Minibinder against an Acinetobacter DUF2845 domain: interface notes

The most distinctive residue of this site is a phenylalanine in a target strand, an aromatic side chain with acidic residues close by in sequence. A binder here has to cover a greasy ring and satisfy negative charge within a small area. The target is a DUF2845 domain-containing protein from unclassified Acinetobacter, and the binder is an 85-residue minibinder.

Target sequence: MKYLIFGVILAFCTTAYAANDSRSVRSPDGVIVILGDSRQKVLDAFRRDRPISVNNYFLDDGRVYGRATDYVYQVDNSNYTITVLRERVYRISWERR
Starting binder sequence: SIEVKFEPTKDGPKFIILSDDEDLEMEIILRNRKGEERRVKATGAQFNIISKTIKSFEIKYKEDGKEKTEKYKYDPSKPNELEKQ

Here is the predicted structure of the unmutated complex.
Amino acid sequence: MKYLIFGVILAFCTTAYAANDSRSVRSPDGVIVILGDSRQKVLDAFRRDRPISVNNYFLDDGRVYGRATDYVYQVDNSNYTITVLRERVYRISWERR
Amino acid sequence: SIEVKFEPTKDGPKFIILSDDEDLEMEIILRNRKGEERRVKATGAQFNIISKTIKSFEIKYKEDGKEKTEKYKYDPSKPNELEKQ
């Protein structure tokens, strides 16, 4: 009985459809960007694509911290957010449009 | 002048520091719940901070030749609030 109540409460905490993590993205030019790639690799891979947005910020994730940039690109029917942290690709996430 | 806005995100609270001076130079001192201090230099009309561990921060800048310090505290038990001190 008690376990069922706790299970239901925990299920309500997992409602995010917004973003999916990926280890890579293929640019429209066919260049593959992966975790750990340089900022310059991202810019070169998407040099013919205007980003939807570019957002600079300071990230502090507890274990890692530093200057970060989110580059948001449309790839097919998805928005890809490439997070560059300390000049290296830290996270690639995507969300259907 | 400086305005600070707050927005929750999946990566932690987002603090949006807005300035009406695109060339304003600021030093931001972040203090986390483990007692660590991080110093970040920023310029421009908007500077953002995303942190899961932040306890407080200070913004130091010059305006009209005067040094100013603004202090903010974040309480995770009140996740939609940012307290200016």

The phenylalanine is F58. Around it on the target's strands lie Y57, L59, D60, Y65, R67 and R91, with D61, G62 and R63 in a loop. Every structure here is a computed model, and every statement about binding is read from such models; nothing was measured.

In the starting design, the binder's L30, V40 and F47 pack on target F58, and R38 packs on F58 and Y65 while forming a salt bridge with D60. In binder strand 5, N48 and I50 pair backbone to backbone with the target's F58 and D60. Their side chains rest on Y57, and that of I50 also reaches L59. S51 sits against D60, K52 forms a salt bridge with D61, and the backbone of K41 hydrogen-bonds to R67. At the far edge, D11 forms a salt bridge with target R91, while K10 places a like charge near that arginine. Each mutant below is compared with the reference, meaning the best design so far, which at first is this one.

The mutant R38→I + V40→I, both in binder strand 4, comes out ahead in the prediction and becomes the reference. R38 gives up its salt bridge with target D60, but I38 still packs on F58 and Y65, and I40 stays on F58 as V40 did. Elsewhere in the binder, the K34 side chain now hydrogen-bonds to the backbone of G62, I49 packs on F58, and S51 hydrogen-bonds to D60. A likely reason is that uncharged, greasy side chains suit the two target aromatics better, though the pair doesn't show which mutation matters more.

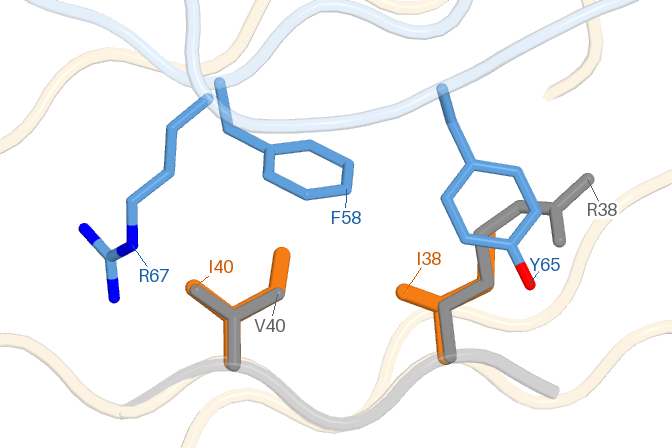
R38→I + V40→I, with the old binder laid onto the new pose: old side chains gray, new ones orange, and target residues F58, Y65 and R67 blue. These views use one predicted model apiece and draw its polar contacts as dashes; only those that persist from model to model count as bonds in the text.

The mutant F47→A + K52→F, in strand 5 and the loop after it, is expected to be a much weaker binder, so the reference stands. In the reference, F47 packs on target F58, while K52 pairs with D60 through its backbone and lies against D61. The mutant's model is too uncertain for its contacts to be read. Alanine offers far less surface to F58, and phenylalanine removes a positive charge near D61; either could plausibly hurt, and the two aren't separated.

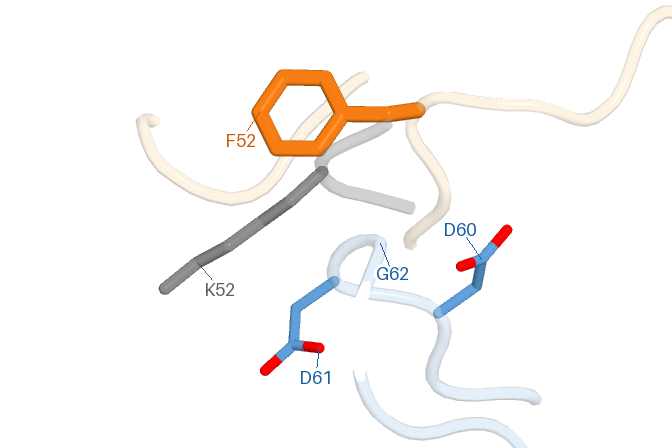
K52→F, shown with target residues D60, D61 and G62.

The mutant I38→V + T53→K is strongly disfavored by the calculation, and the reference is kept. I38 covers target F58 and Y65 from strand 4, and T53, in the loop after strand 5, hydrogen-bonds to D60. Again the model gives no reliable placement. Valine is only slightly smaller than isoleucine, and lysine is positive near an acidic residue, so simple charge matching would not have foreseen so large a drop. The contacts leave it unexplained.

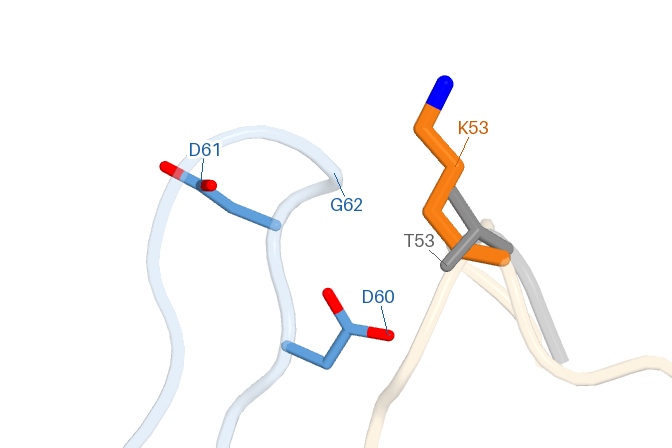
T53→K, with the mutant laid onto the earlier design's pose, and target residues D60, D61 and G62.

The mutant E36→M, a single change in strand 4, comes out far behind in the prediction and isn't carried forward. In this reference, E36 only grazes target Y65, and the mutant has no dependable pose to compare with it. Methionine is similar in length to glutamate but has no charge. The drop therefore belongs to this one mutation, yet so light a contact doesn't account for its size.

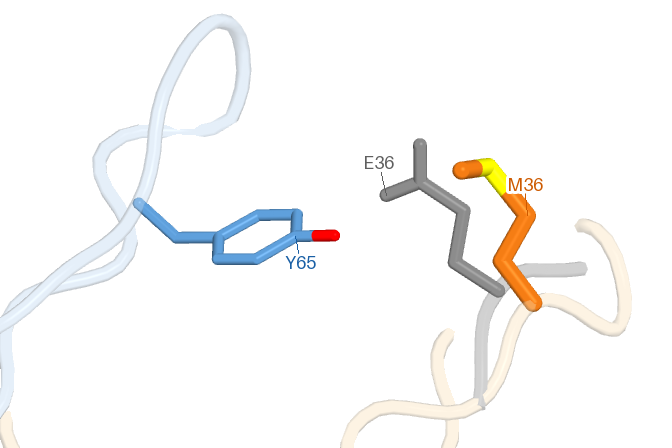
E36→M, with the mutant laid onto the earlier design's pose, and target residue Y65.

The mutant F47→Y + K52→L comes out level with the reference in the prediction, so the reference doesn't change. Y47 still covers target F58, adds contact with Y57, and its side chain hydrogen-bonds to the backbone of F58. L52 keeps the backbone pairing with D60 and touches G62 as well as D61. Against that, K34 loses its hydrogen bond to the backbone of G62. Tyrosine retains the aromatic ring, which probably helps this pair hold its place, while the extra contacts bring no predicted gain.

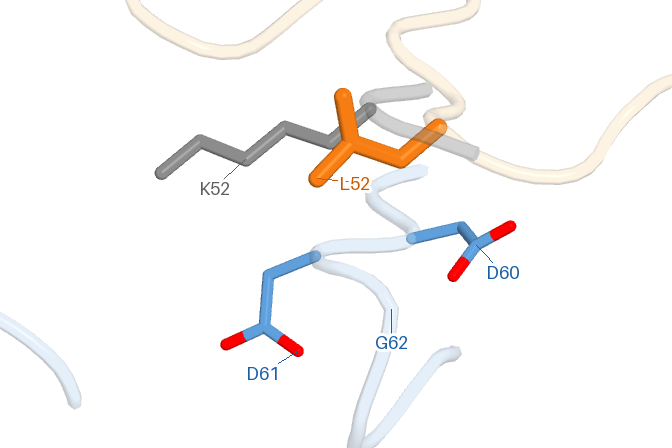
K52→L, shown with target residues D60, D61 and G62.

The mutant L30→I, in strand 3, is expected to be a stronger binder and becomes the new reference. L30 has no steady contact with the target in the previous reference, whereas I30 packs on F58. I49 gives up its own contact with F58 in exchange. Leucine and isoleucine are equally large and similarly greasy, so the benefit presumably comes from side-chain shape. As this is a single mutation, the predicted gain can be assigned to it.

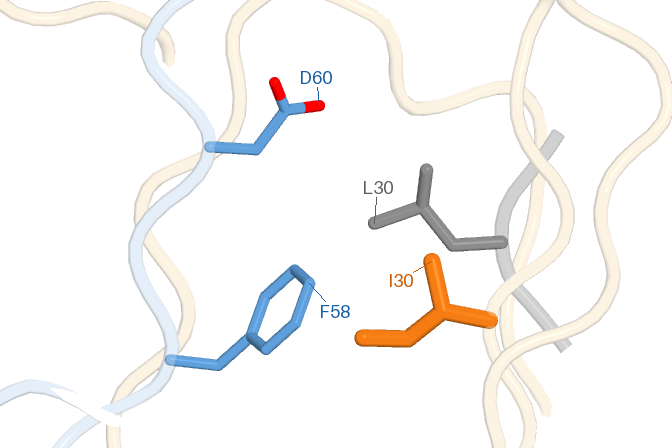
L30→I, shown with target residues F58 and D60.

The mutant E36→I + T53→R comes out far behind in the prediction, and the reference stays. In the current reference, E36 hydrogen-bonds to target Y65 and packs on it; I36 keeps only the packing. T53 holds D60 through both backbone and side-chain hydrogen bonds. R53 replaces these with a salt bridge to D60 and contact with G62, while S51 loses its hold on D60 altogether. It seems that one new charge pair doesn't make up for the lost polar contacts, though the share of each mutation is unknown.

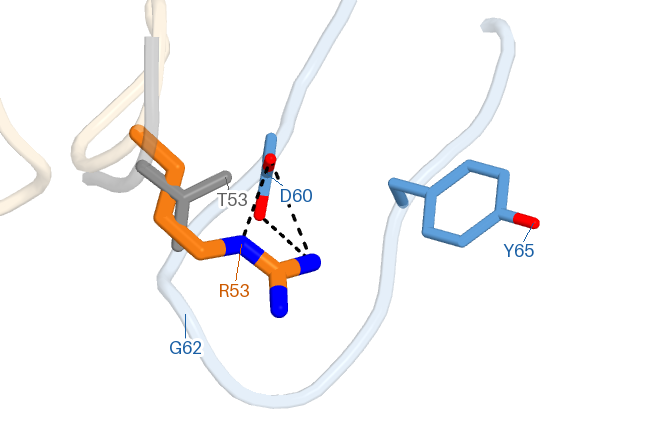
T53→R, shown with target residues D60, G62 and Y65.

The mutant E36→R + I38→T is disfavored by the calculation, by a clear but not extreme margin, and is dropped. R36 exchanges the hydrogen bond to target Y65 for a salt bridge with D60 and still packs on Y65. T38 keeps F58 but loses Y65, and T53 loses its backbone hydrogen bond to D60 and its packing there. Threonine is smaller and more polar than isoleucine, which may suit the aromatic pair less well. The two mutations can't be told apart.

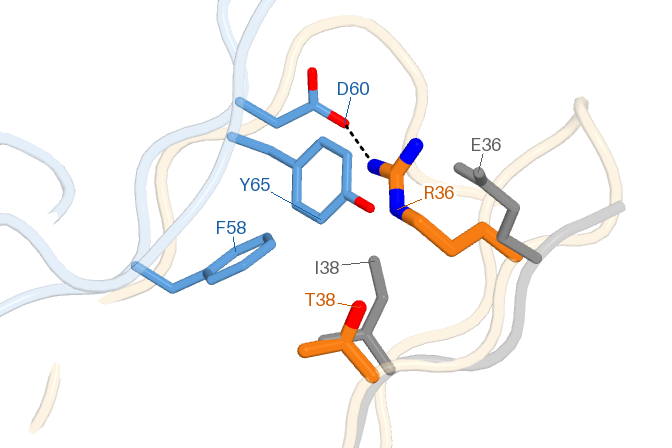
E36→R + I38→T, shown with target residues F58, D60 and Y65.

The mutant E36→Y, on its own, is expected to be a much weaker binder, and the reference holds. Y36 packs on target Y65, ring against a residue of its own kind, but the hydrogen bond made by E36 is gone. I49 even regains contact with F58. Losing glutamate's charged, polar group is the likeliest cause, although one missing hydrogen bond looks small beside so large a predicted drop.

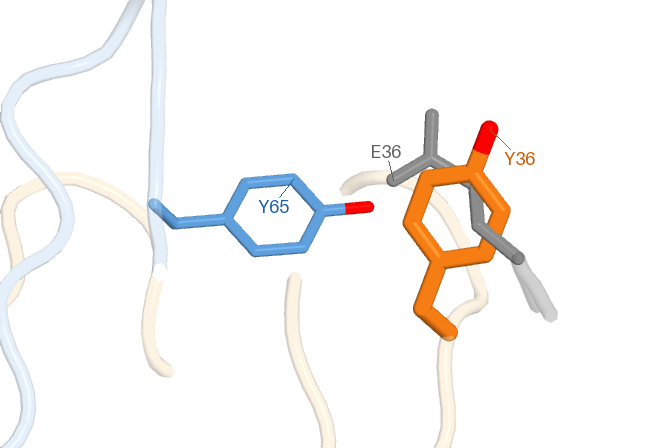
E36→Y, shown with target residue Y65.

The mutant I40→V + S51→T comes out behind in the prediction, and the reference remains. Neither position loses its own contacts: V40 stays on target F58, and T51 still hydrogen-bonds to D60 and packs on it. The losses are nearby, where E36 no longer reaches Y65 and T53 drops its backbone hydrogen bond to D60. I49 gains F58. Both mutations are small changes in size, and this pair alone can't say which one disturbs the neighbors.

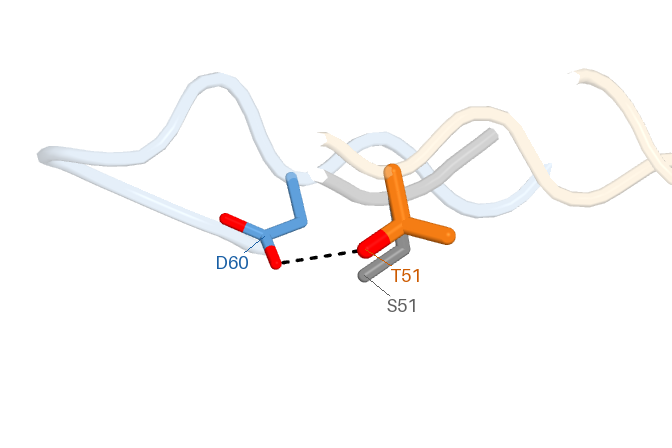
S51→T, shown with target residue D60.

The mutant S1→E + I40→V is rated about equal to the reference by the calculation, so nothing is carried forward. Residue 1 has no steady contact with the target before or after, and V40 packs on F58 just as I40 does. Valine lacks only one carbon of isoleucine, so F58 probably stays adequately covered. This makes S51→T the likelier source of the previous mutant's loss, but not a proven one, since S1→E is also present here.

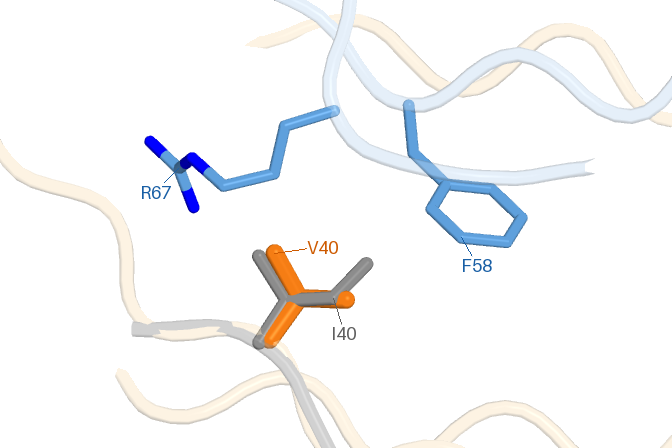
I40→V, with the old binder laid onto the new pose, and target residues F58 and R67.

The mutant I49→A + S51→R is strongly disfavored by the calculation, and the reference is retained. I49 makes only slight contact with target F58, while S51 both hydrogen-bonds to D60 and packs on it. The model doesn't place the mutant reliably, so its new contacts are unknown. Arginine's charge would suit D60; its much greater bulk in place of a small serine is a possible problem, but the paired alanine leaves that open.

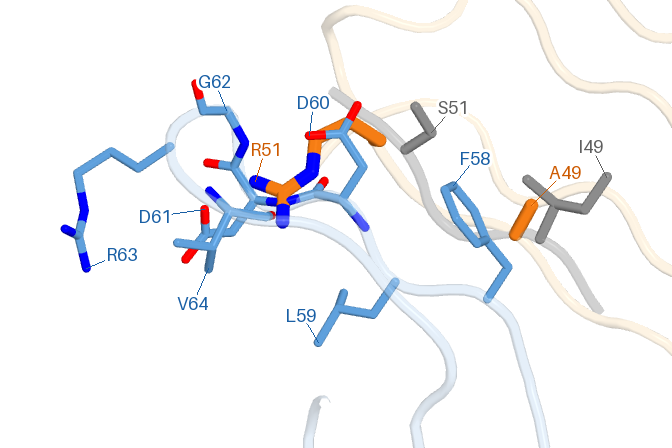
S51→R + I49→A, with the mutant laid onto the earlier design's pose, and target residues F58, L59, D60, D61, G62, R63 and V64.

The mutant E36→K + I49→M is expected to be a weaker binder, and the reference stays in place. K36 has no steady contact with the target, so both the hydrogen bond to Y65 and the packing there disappear. M49 does pack on F58, and N48 gains Y57, but the whole pose shifts: F47 leaves Y57, and T53 loses its backbone hydrogen bond to D60 and its packing. Reversing the charge at position 36 is a plausible cause, with the part played by M49 unresolved.

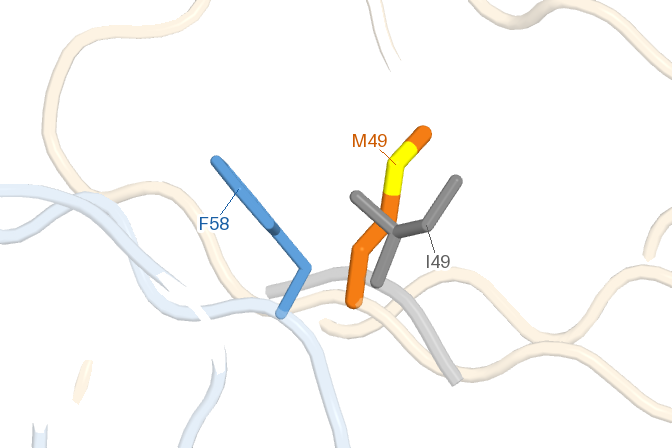
I49→M, shown with target residue F58.

The mutant I40→V + K41→R comes out even with the reference in the prediction, which therefore stays. V40 again packs on target F58, and residue 41 still hydrogen-bonds to R67. That bond comes from the binder's backbone, and both lysine and arginine are positively charged, so it is unsurprising that little changes. Valine at position 40 is once more part of a pair with no predicted loss.

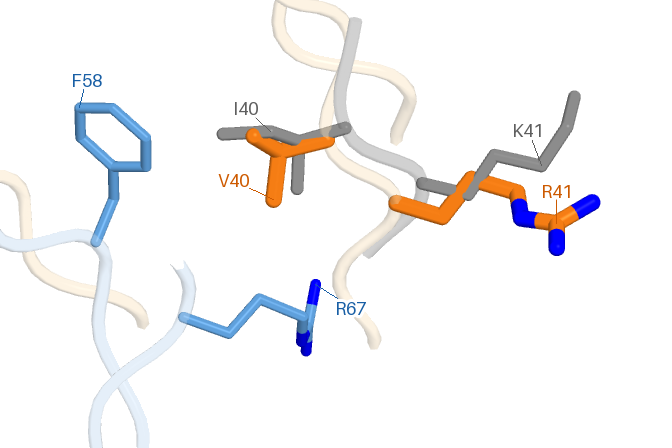
I40→V + K41→R, shown with target residues F58 and R67.

The mutant I30→V + I50→D comes out far behind in the prediction, leaving the reference as it was. V30 still packs on target F58. D50 keeps the backbone pairing with F58 and D60, but its side chain no longer packs on Y57 and L59. The pose shifts, and D11 loses its salt bridge with R91, while N48 gains a hydrogen bond to N55 and S51 a contact with F58. A charged side chain is a poor match for greasy Y57 and L59, which makes I50→D the likelier culprit, though V30 isn't cleared.

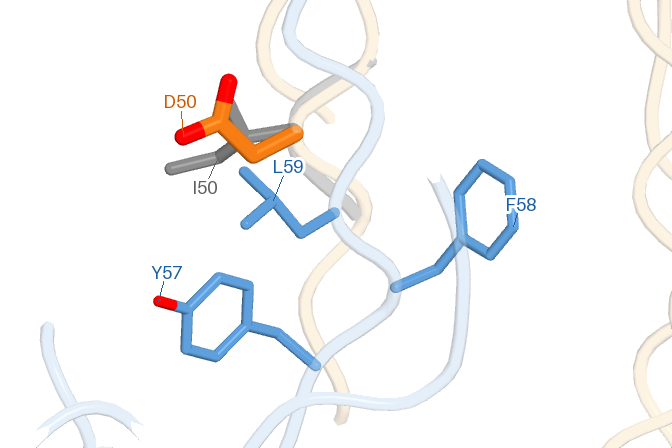
I50→D, with the old binder laid onto the new pose, and target residues Y57, F58 and L59.

The mutant D11→Q + I40→W is expected to be a much weaker binder, and the reference is unchanged. Q11 has no charge to pair with target R91 and makes only marginal contact with it and with D60. W40 covers F58 and reaches R67, yet the pose shifts: E36 loses its hydrogen bond to Y65, and K41 its backbone bond to R67. Lost charge at position 11 and excess bulk at position 40 are both reasonable explanations, and the pair doesn't choose between them.

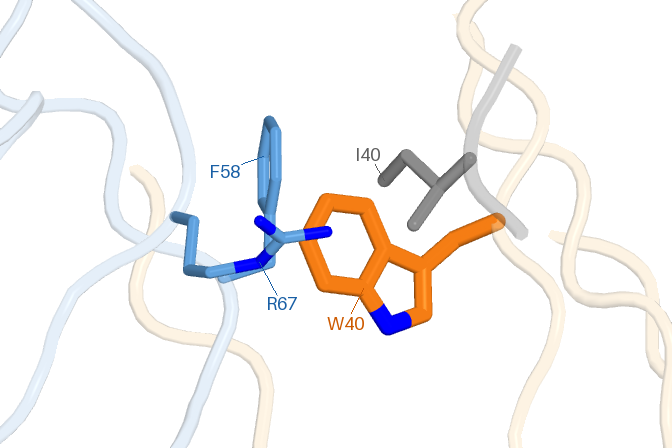
I40→W, shown with target residues F58 and R67.

The best design overall is thus the starting binder with R38→I, V40→I and L30→I, and its predicted improvement over the start is large.

Final binder sequence: SIEVKFEPTKDGPKFIILSDDEDLEMEIIIRNRKGEEIRIKATGAQFNIISKTIKSFEIKYKEDGKEKTEKYKYDPSKPNELEKQ

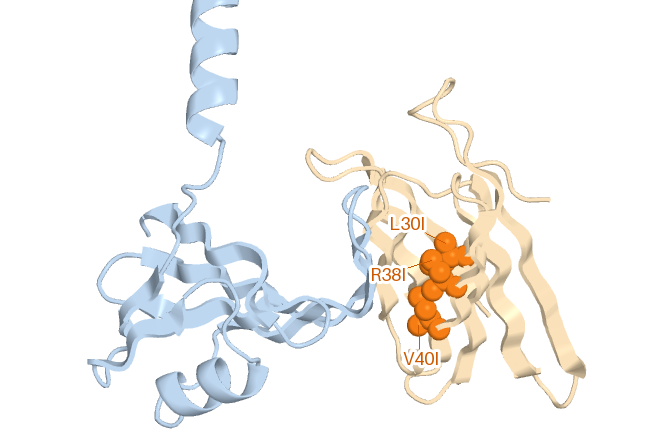
The whole final complex, with the target pale blue, the binder pale orange, and the side chains that differ from the start as orange spheres.

Taken together, the predictions favor a binder that lays a greasy surface over target F58 and Y65 and rings it with well-placed polar contacts. Isoleucine at position 30 has the clearest support, from a single mutation. Isoleucine at 38 covers both aromatics, and the pairs containing valine or threonine there fall behind. Position 40 seems to accept isoleucine or valine, while tryptophan appears only in a pair that does badly. An aromatic at 47 looks useful, since tyrosine is tolerated in its pair and alanine sits in a failing one. Isoleucine at 50 suits Y57 and L59, where aspartate probably does not.

Glutamate at 36 is the polar residue to protect. Methionine and tyrosine each cost a great deal in the prediction on their own, and isoleucine, arginine and lysine all sit in pairs that lose ground. Serine at 51 and threonine at 53 hold D60, and every pair that changes either one does worse, including those that bring in a positive charge. An acid at 11 matches R91. At 41 the backbone makes the contact, so lysine or arginine will do, and at 52 leucine is tolerated in its pair, whereas phenylalanine is in one that fails.

What to avoid, on this evidence, is trading the D60 contacts for a single salt bridge, putting charge against Y57 and L59, or assuming that more contact with F58 always helps. Most of these lessons rest on paired mutations, so they are best treated as predictions to test one position at a time.